# Fitting a minibinder to a DUF302 protein

A tyrosine sits on a beta strand of our target, a DUF302 domain-containing protein from Bacillota. The starting binder, a 70-residue miniprotein with three helices, lays its third helix against this residue.

Target sequence: MRAGMEKGAMAMFHYTVETTKSVEEAIAALGEALKEHRFGILWQLDLTETLRSKGLAMDRPYRVLEVCNPHEAKAAVDTAVEAGYFLPCKIVVYEDGGKTKIGLPKPPVLMDLVERPELRPIAERVEQALIQAIEAAK

Starting binder: SSSSSGFSFDDALDIFIEVYQSGEYKNPEDFFKKLLEKVKEEVKDPENRLKAISGAPVLIILFEVLNSSS

Backbone model:
């Protein structure tokens, strides 16, 4: 149980759920759920293996997924080309405390760093779609 | 993966590991303050700094996982 303090900026940046599925099962279910929102998984990073190769041992799977809806990506870049630095969106799937978690860095929080308020409605629409896919996959 | 065109997530991960293994931080907030300071020292170009920041959410979650393993 967390200390009784307001969640700081560190905790406000992500949406995370738990699942009884394995990391691999969660990724598979997520891939199917993302299709319903016209997102695809473009690329995956096995961060556990990457860290091991750099000398930092981690005994739990941690996967980074890059997901994209090309129509939303185009809308964002057409609005502000710098939005491209935060695309594609990322989803993390990892074990923590013996449970699988699916985490989403919040697109509106990230896009606010571009300092172009026109991006916010696009980012909010993307966030809603990704949350729905994650809830369906969990 | 290439150093010829700019800063990559792999470069951000190297800096993360350096700060994490140093142990020279008091709490998660202080860790990311020090990480950011290190990025600013090593990455002068504003576009590359933005690329580095784009990886931060993943690294924050990673830090929480690594800290919870004890």
């Amino acid at each position: 149980m967390r200390a009784g303090m307001e969640k700081g900026a560190m905790a406000m940046f992500h949406y995370t759920v738990e699942t009884t599925k394995s990391v691999e099962e969660a990724i598979a279910a997520l891939g199917e759920a993302l299709k319903e929102h016209r997102f695809g998984i473009l690329w995956q990073l096995d961060l556990t293996e990457t860290l091991r190769s750099k000398g930092l041992a981690m005994d739990r799977p941690y996967r980074v997924l890059e997901v994209c809806n090309p129509h939303e990506a185009k809308a964002a870049v057409d609005t502000a080309v710098e939005a491209g630095y935060f695309l594609p969106c990322k989803i993390v799937v990892y074990e923590d405390g013996g449970k699988t978690k699916i985490g989403l860095p919040k697109p509106p929080v990230l896009m606010d760093l571009v300092e172009r308020p026109e991006l916010r409605p696009i980012a909010e629409r993307v966030e809603q779609a990704l949350i729905q896919a994650i809830e369906a996959a969990k | 993966s290439s150093s010829s065109s700019g800063f990559s997530f792999d470069d951000a991960l190297d800096i993360f590991i350096e700060v994490y293994q140093s142990g020279e931080y008091k709490n998660p907030e202080d860790f990311f303050k020090k990480l950011l300071e290190k990025v600013k020292e090593e990455v002068k170009d504003p576009e590359n700094r933005l690329k580095a920041i784009s990886g931060a959410p993943v690294l924050i979650i990673l830090f929480e996982v690594l800290n919870s393993s004890s």

All structures and binding outcomes here are computed, and none has been measured. Each variant makes substitutions in the parent, the best binder so far, and they carry forward only if the variant is predicted to beat it.

## 1. Y20L and F32I

Binder Tyr20, in helix 1, rests on target Leu56, while Phe32 in helix 2 meets target Met10. Do Y20L and F32I compromise binding relative to the parent? Yes, the prediction is that they do.

No reliable binding pose emerges. Losing an aromatic ring may leave too little surface for packing, but either substitution could be responsible.

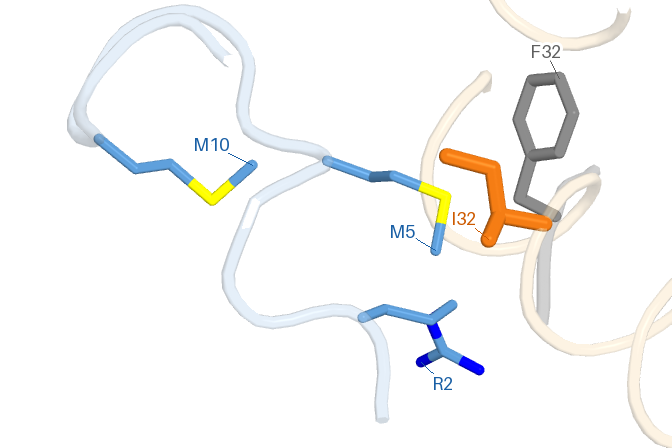
F32I near target Met5 and Met10, with the old side chain gray, the new one orange and target residues blue. These views use one predicted model apiece and draw its polar contacts as dashes; only those that persist from model to model count as bonds in the text.

## 2. D14N, K51F and I60F

Binder Asp14, in helix 1, forms a salt bridge with target Lys54. In helix 3, Lys51 lies against target Tyr85, and Ile60 against target Met10 and Phe13. What happens to binding with D14N, K51F and I60F? It is predicted to deteriorate.

The binder's placement becomes uncertain. The added rings may crowd helix 3, though their effect cannot be separated from the lost charges.

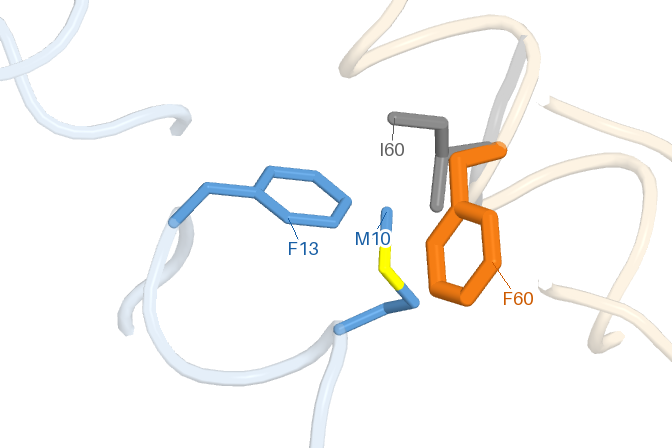
I60F beside target Met10 and Phe13.

## 3. Y20F and Q21Y

Binder Tyr20 contacts target loop residue Leu56, and its neighbor Gln21 only grazes that loop. Is the Y20F, Q21Y variant an improvement? No, it is a predicted step backward.

Without a convincing pose, contacts cannot tell us whether the missing hydroxyl or the bulkier neighbor matters more.

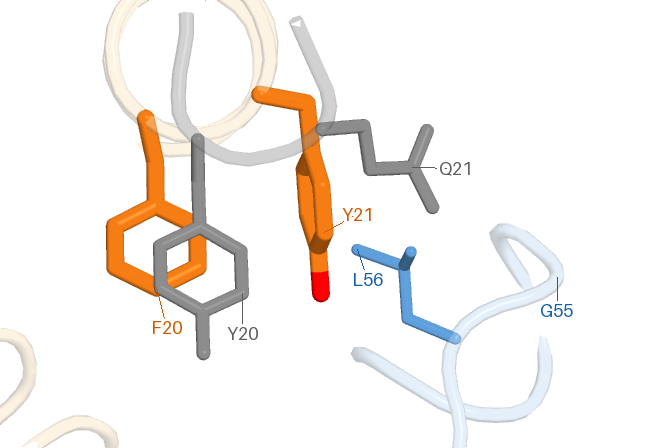
Y20F and Q21Y near target Gly55 and Leu56.

## 4. D10E, Y20L and V65A

Binder Asp10 pairs with target Lys54, Tyr20 touches target Leu56, and Val65 in helix 3 nestles among target Met58, Tyr62 and Tyr94. How does the D10E, Y20L, V65A variant stack up against the parent? Behind it, by prediction.

The model finds no dependable arrangement. Trimming two packing side chains at once is a plausible cause.

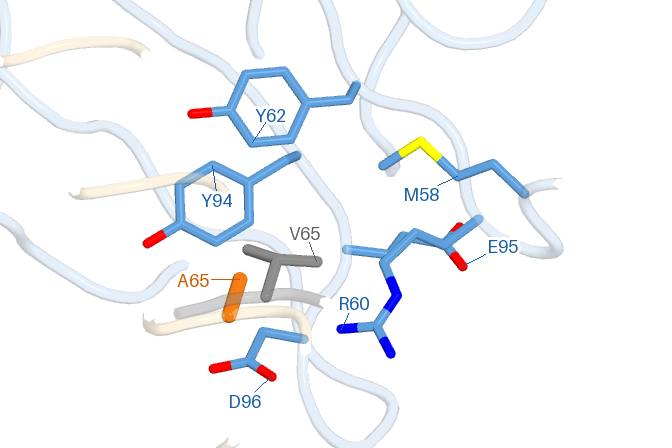
V65A among target Met58, Arg60, Tyr62 and Tyr94.

## 5. S3I and G55N

Neither binder Ser3, in the opening loop, nor Gly55, in helix 3, keeps steady contact with the target. Is the S3I, G55N variant a weaker or stronger partner? Stronger, the prediction suggests, and it becomes the parent.

Binder Asn55 now hydrogen bonds to target Lys90, although helix 3 loses some packing against target Phe13 and Val64. Ile3 makes no lasting contact, so the new bond is the likelier explanation, but neither substitution is tested alone.

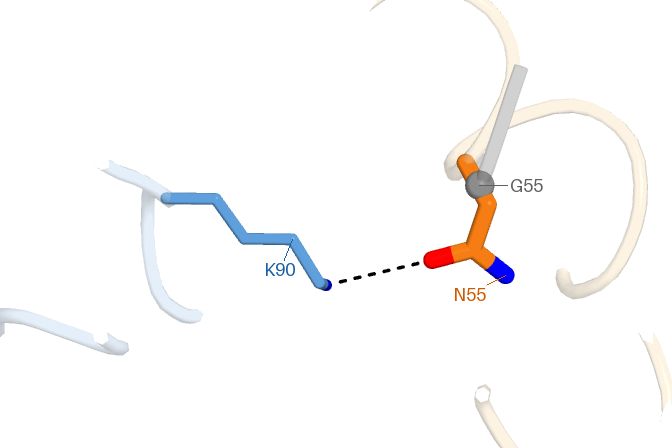
G55N next to target Lys90.

## 6. D14Y and I60V

Binder Asp14 bridges to target Lys54, and Ile60 touches target Met5, Met10 and Phe13. Do D14Y and I60V compromise binding? Yes, predicted binding suffers badly.

No trustworthy pose remains. One suspect is the exchange of a compact negative charge for a large neutral ring beside the lysine.

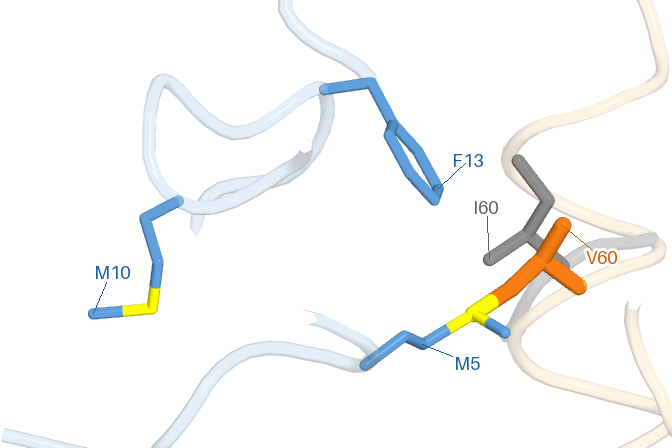
I60V with target Met5, Met10 and Phe13.

## 7. L62A and S69N

Binder Leu62, in helix 3, presses against target Leu47, Leu51, Met58 and Tyr62, while Ser69 in the tail hydrogen bonds to target Arg60. What happens when the binder carries L62A and S69N? Binding is expected to improve, and both substitutions join the parent.

Ala62 keeps the packing and backbone hydrogen bond with target Tyr62, while Asn69 merely brushes the target. Elsewhere, binder Val58 reaches target Val64, Val65 reaches target Met58, and Ser68 bonds to target Arg60. The smaller alanine may let the helix settle more closely.

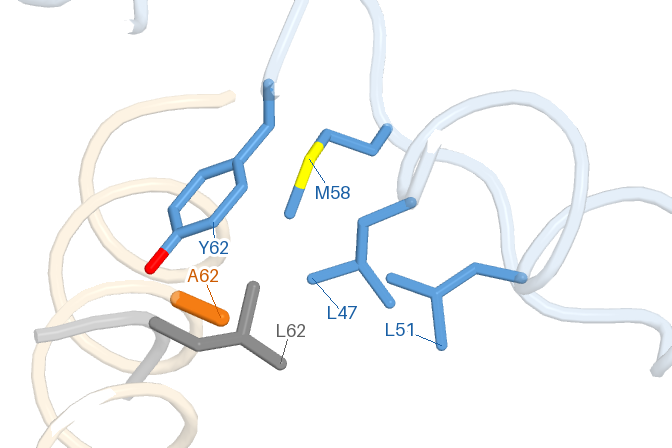
L62A facing target Leu47, Leu51, Met58 and Tyr62.

## 8. L13H, P28F and S68I

Binder Leu13, in helix 1, sits against target Leu47, Leu51 and Lys54. Pro28 skims target Met10, and Ser68 hydrogen bonds to target Arg60 and Asp96. Is the L13H, P28F, S68I variant an improvement? No, it is predicted to be a long step backward.

The complex cannot be placed with confidence. Polar histidine probably suits the leucine patch poorly, and an isoleucine side chain cannot hydrogen bond.

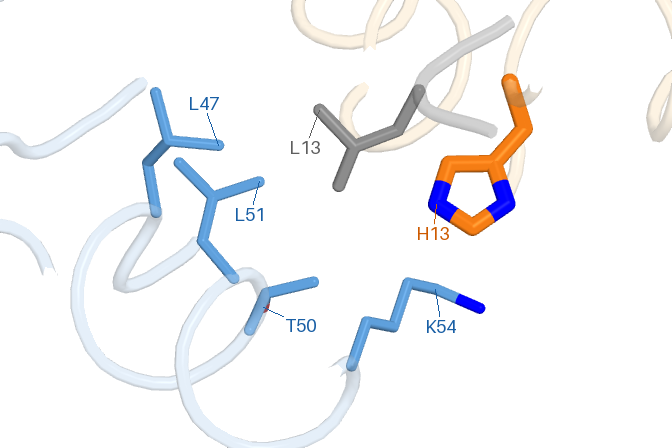
L13H against target Leu47, Thr50, Leu51 and Lys54.

## 9. D10E, A62L and N69S

Binder Asp10 pairs with target Lys54, Ala62 meets target Tyr62, and Asn69 lightly touches the loop around target Arg60. How does the D10E, A62L, N69S variant compare with the parent? It falls behind in predicted binding.

Glu10 preserves the salt bridge. Leu62 regains target Leu47 and Met58, but binder Val58 loses target Val64 and Val65 loses target Met58. This mirrors variant 7, supporting the idea that leucine holds its neighbors off the surface.

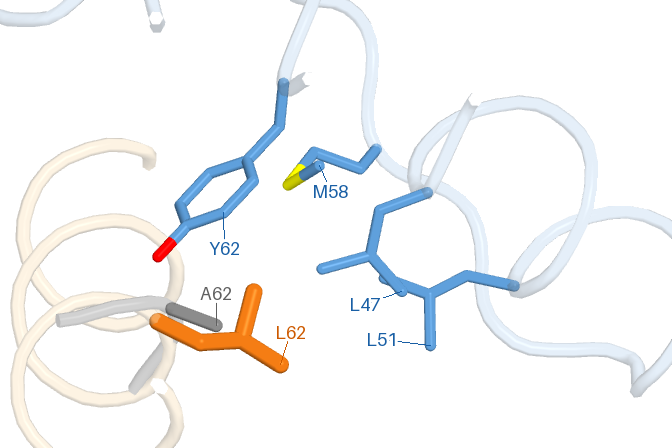
A62L beside target Leu47, Leu51, Met58 and Tyr62.

## 10. V65A and N69S

Binder Val65 fits among target Met58, Tyr62 and Tyr94, whereas Asn69 has only glancing contacts. Do V65A and N69S make a weaker or stronger partner? A much weaker one, according to the prediction.

No clear pose is found. Since variant 9 holds a pose with N69S, the loss of valine's methyl groups is the likelier cause.

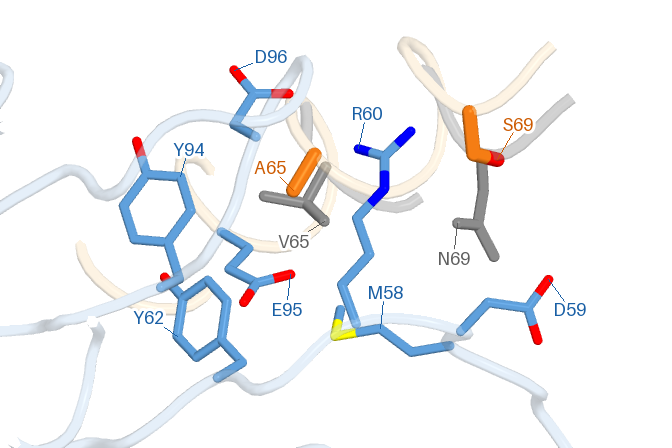
V65A and N69S near target Met58, Arg60, Tyr62 and Tyr94.

## 11. F9Q and V65A

Binder Phe9, in helix 1, covers target Leu45 and Leu47, and Val65 contacts target Met58, Tyr62 and Tyr94. Do F9Q and V65A compromise binding? Yes, the computed loss is large.

Gln9 lies against target Trp43 instead of the leucines. Ala65 has a backbone hydrogen bond to target Arg60 but packs only with target Tyr94. Both substitutions give up hydrophobic contact, which probably explains the drop.

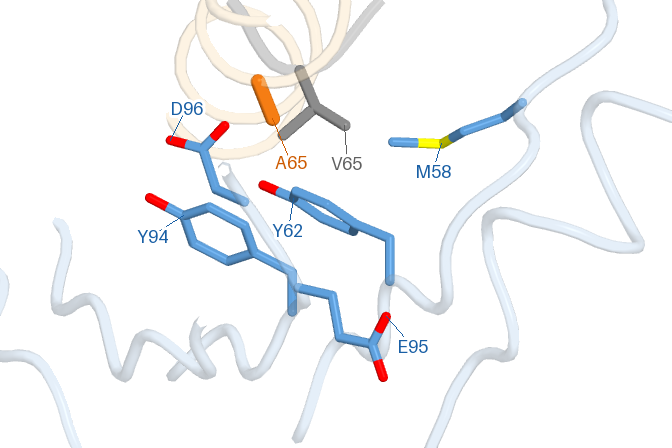
V65A with target Met58, Tyr62 and Tyr94.

## 12. I60V and L66Y

In helix 3 of this parent, Ile60 has no steady partner and Leu66 leans on target Met58. What happens to binding with I60V and L66Y? It is predicted to deteriorate sharply.

Val60 picks up target Phe13, and Tyr66 spans target Leu51 and Met58. Despite further gains elsewhere, binder Val65 loses target Met58 and Ser68 loses its bond to target Arg60. The larger tyrosine may unseat this end of the helix.

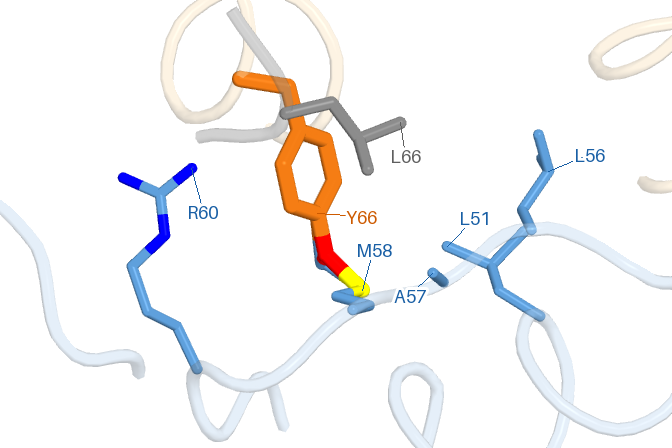
L66Y near target Leu51, Leu56, Met58 and Arg60.

## 13. D14N and K33R

Binder Asp14 makes its salt bridge with target Lys54, while Lys33 in helix 2 has no regular target contact. Is the D14N, K33R variant an improvement? No, it is predicted to be on par, so the parent stays.

Asn14 hydrogen bonds to the same lysine, and Arg33 remains unengaged. A similarly sized polar group can apparently stand in for the charge.

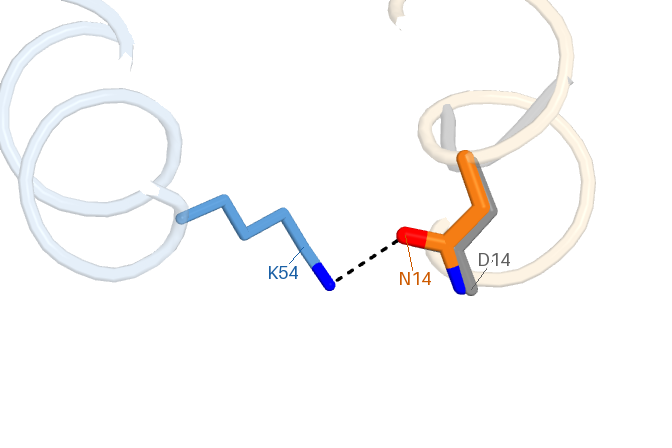
D14N next to target Lys54.

## 14. I17S and F32Y

Binder Ile17, in helix 1, lies along target Leu51 and Lys54, while Phe32 currently has no steady contact. How does the I17S, F32Y variant stack up? Far behind the parent, as modelled.

Ser17 hardly reaches the target and Tyr32 finds no partner, though binder Phe16 gains target Leu56. Serine is probably too small and polar to replace isoleucine's packing.

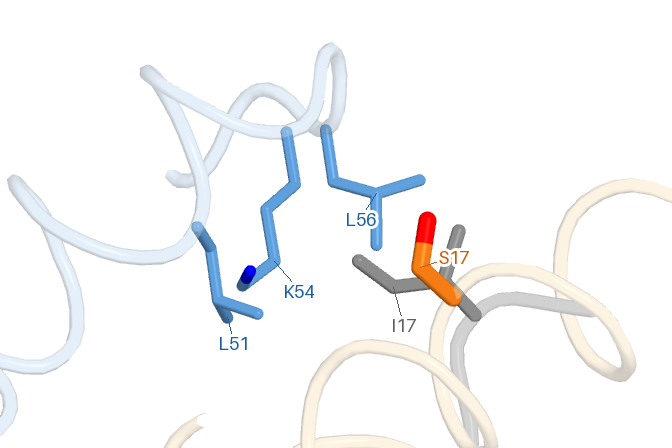
I17S near target Leu51, Lys54 and Leu56.

## 15. I53F and S54V

In binder helix 3, Ile53 grazes target Leu113 and Ser54 tucks against target Phe86. Is the I53F, S54V variant a weaker or stronger partner? Weaker, it appears from the prediction.

Phe53 still only skims the leucine, and Val54 loses the packing with target Phe86. The branched valine may fit poorly where serine sat, though the new ring could also contribute.

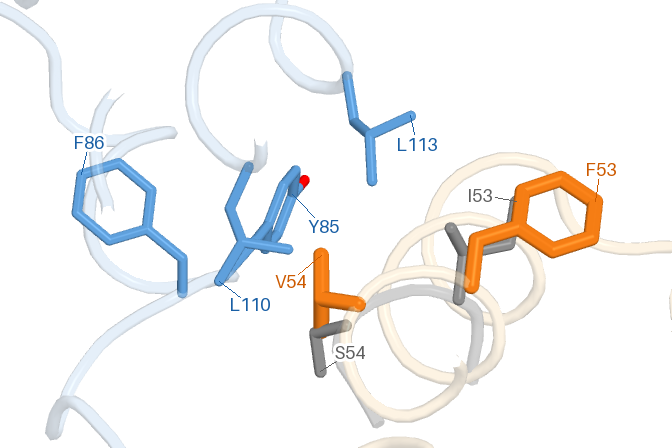
I53F and S54V by target Tyr85, Phe86, Leu110 and Leu113.

## 16. N48D, I60V and I61L

Also in binder helix 3, Asn48 and Ile60 lack steady contacts, while Ile61 touches target His14, Tyr62, Val92 and Tyr94. Do N48D, I60V and I61L compromise binding? No, they bring a predicted improvement, and all three carry forward.

Val60 meets target Met10 and Phe13, Leu61 settles on target Phe13 and His14, and Asp48 stays unengaged. Binder Leu50 gains target Val114 and Ile53 gains target Leu113 and Val114, though Pro57 loses target Leu110. The helix may be seated better overall. I60V also appears in two heavy losses, so the credit goes to the combination.

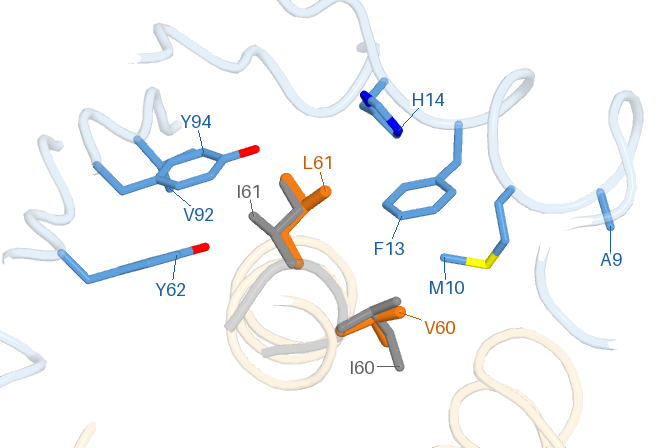
I60V and I61L among target Met10, Phe13, His14, Tyr62, Val92 and Tyr94.

## 17. E29I and S54A

Binder Glu29, in helix 2, rests on target Ala9 and Met10, and Ser54 on target Phe86 and Leu110. What happens with E29I and S54A? Predicted binding deteriorates greatly.

Ile29 keeps only target Met10, and Ala54 only target Phe86. Binder Pro57 regains target Leu110, but Leu50 and Ile53 lose their newly won contacts. Either substitution may have undone the seating of helix 3.

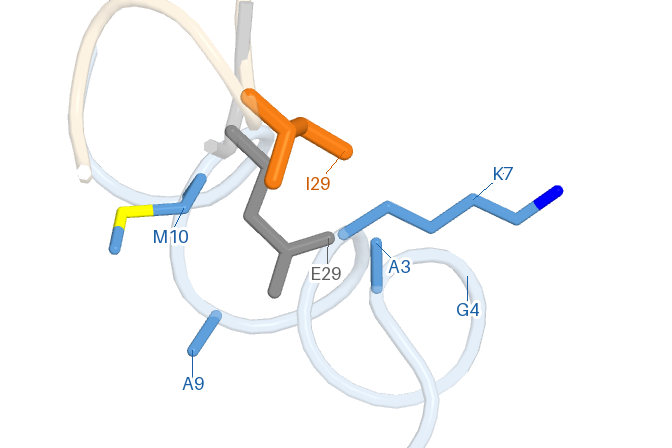
E29I near target Lys7, Ala9 and Met10.

## The resulting design

Variant 16 is the best overall and is predicted to bind far better than the starting design. It carries S3I, N48D, G55N, I60V, I61L, L62A and S69N.

Final binder: SSISSGFSFDDALDIFIEVYQSGEYKNPEDFFKKLLEKVKEEVKDPEDRLKAISNAPVLVLAFEVLNSNS

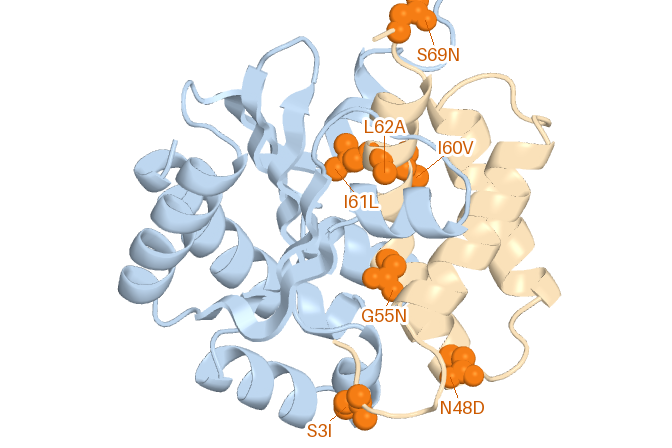
The whole final complex, with the target pale blue, the binder pale orange and side chains that differ from the start as orange spheres.

## What this target wants from a binder

On binder helix 1, the predictions favor a hydrophobic stripe of Phe9, Leu13 and Ile17 over target Leu45, Leu47 and Leu51, with Tyr20 kept against target Leu56. Binder Asp10 and Asp14 pair with target Lys54, and asparagine appears acceptable at position 14.

On helix 3, they favor close fit over bulk. Small binder residues suit the aromatic surfaces, with Ser54 against target Phe86 and Ala62 against target Tyr62. Binder Val58 and Val65 cover the target's strands, Val60 and Leu61 meet target Phe13, and Leu50 and Ile53 reach target Val114. Binder Asn55 arrives with a predicted gain, although its bond to target Lys90 is not a steady feature of the final interface.

The predictions disfavor polar residues in the helix 1 stripe, alanine at binder position 65, leucine at 62, and new aromatic rings along helix 3. Because every variant combines substitutions, these preferences for single positions remain inferences.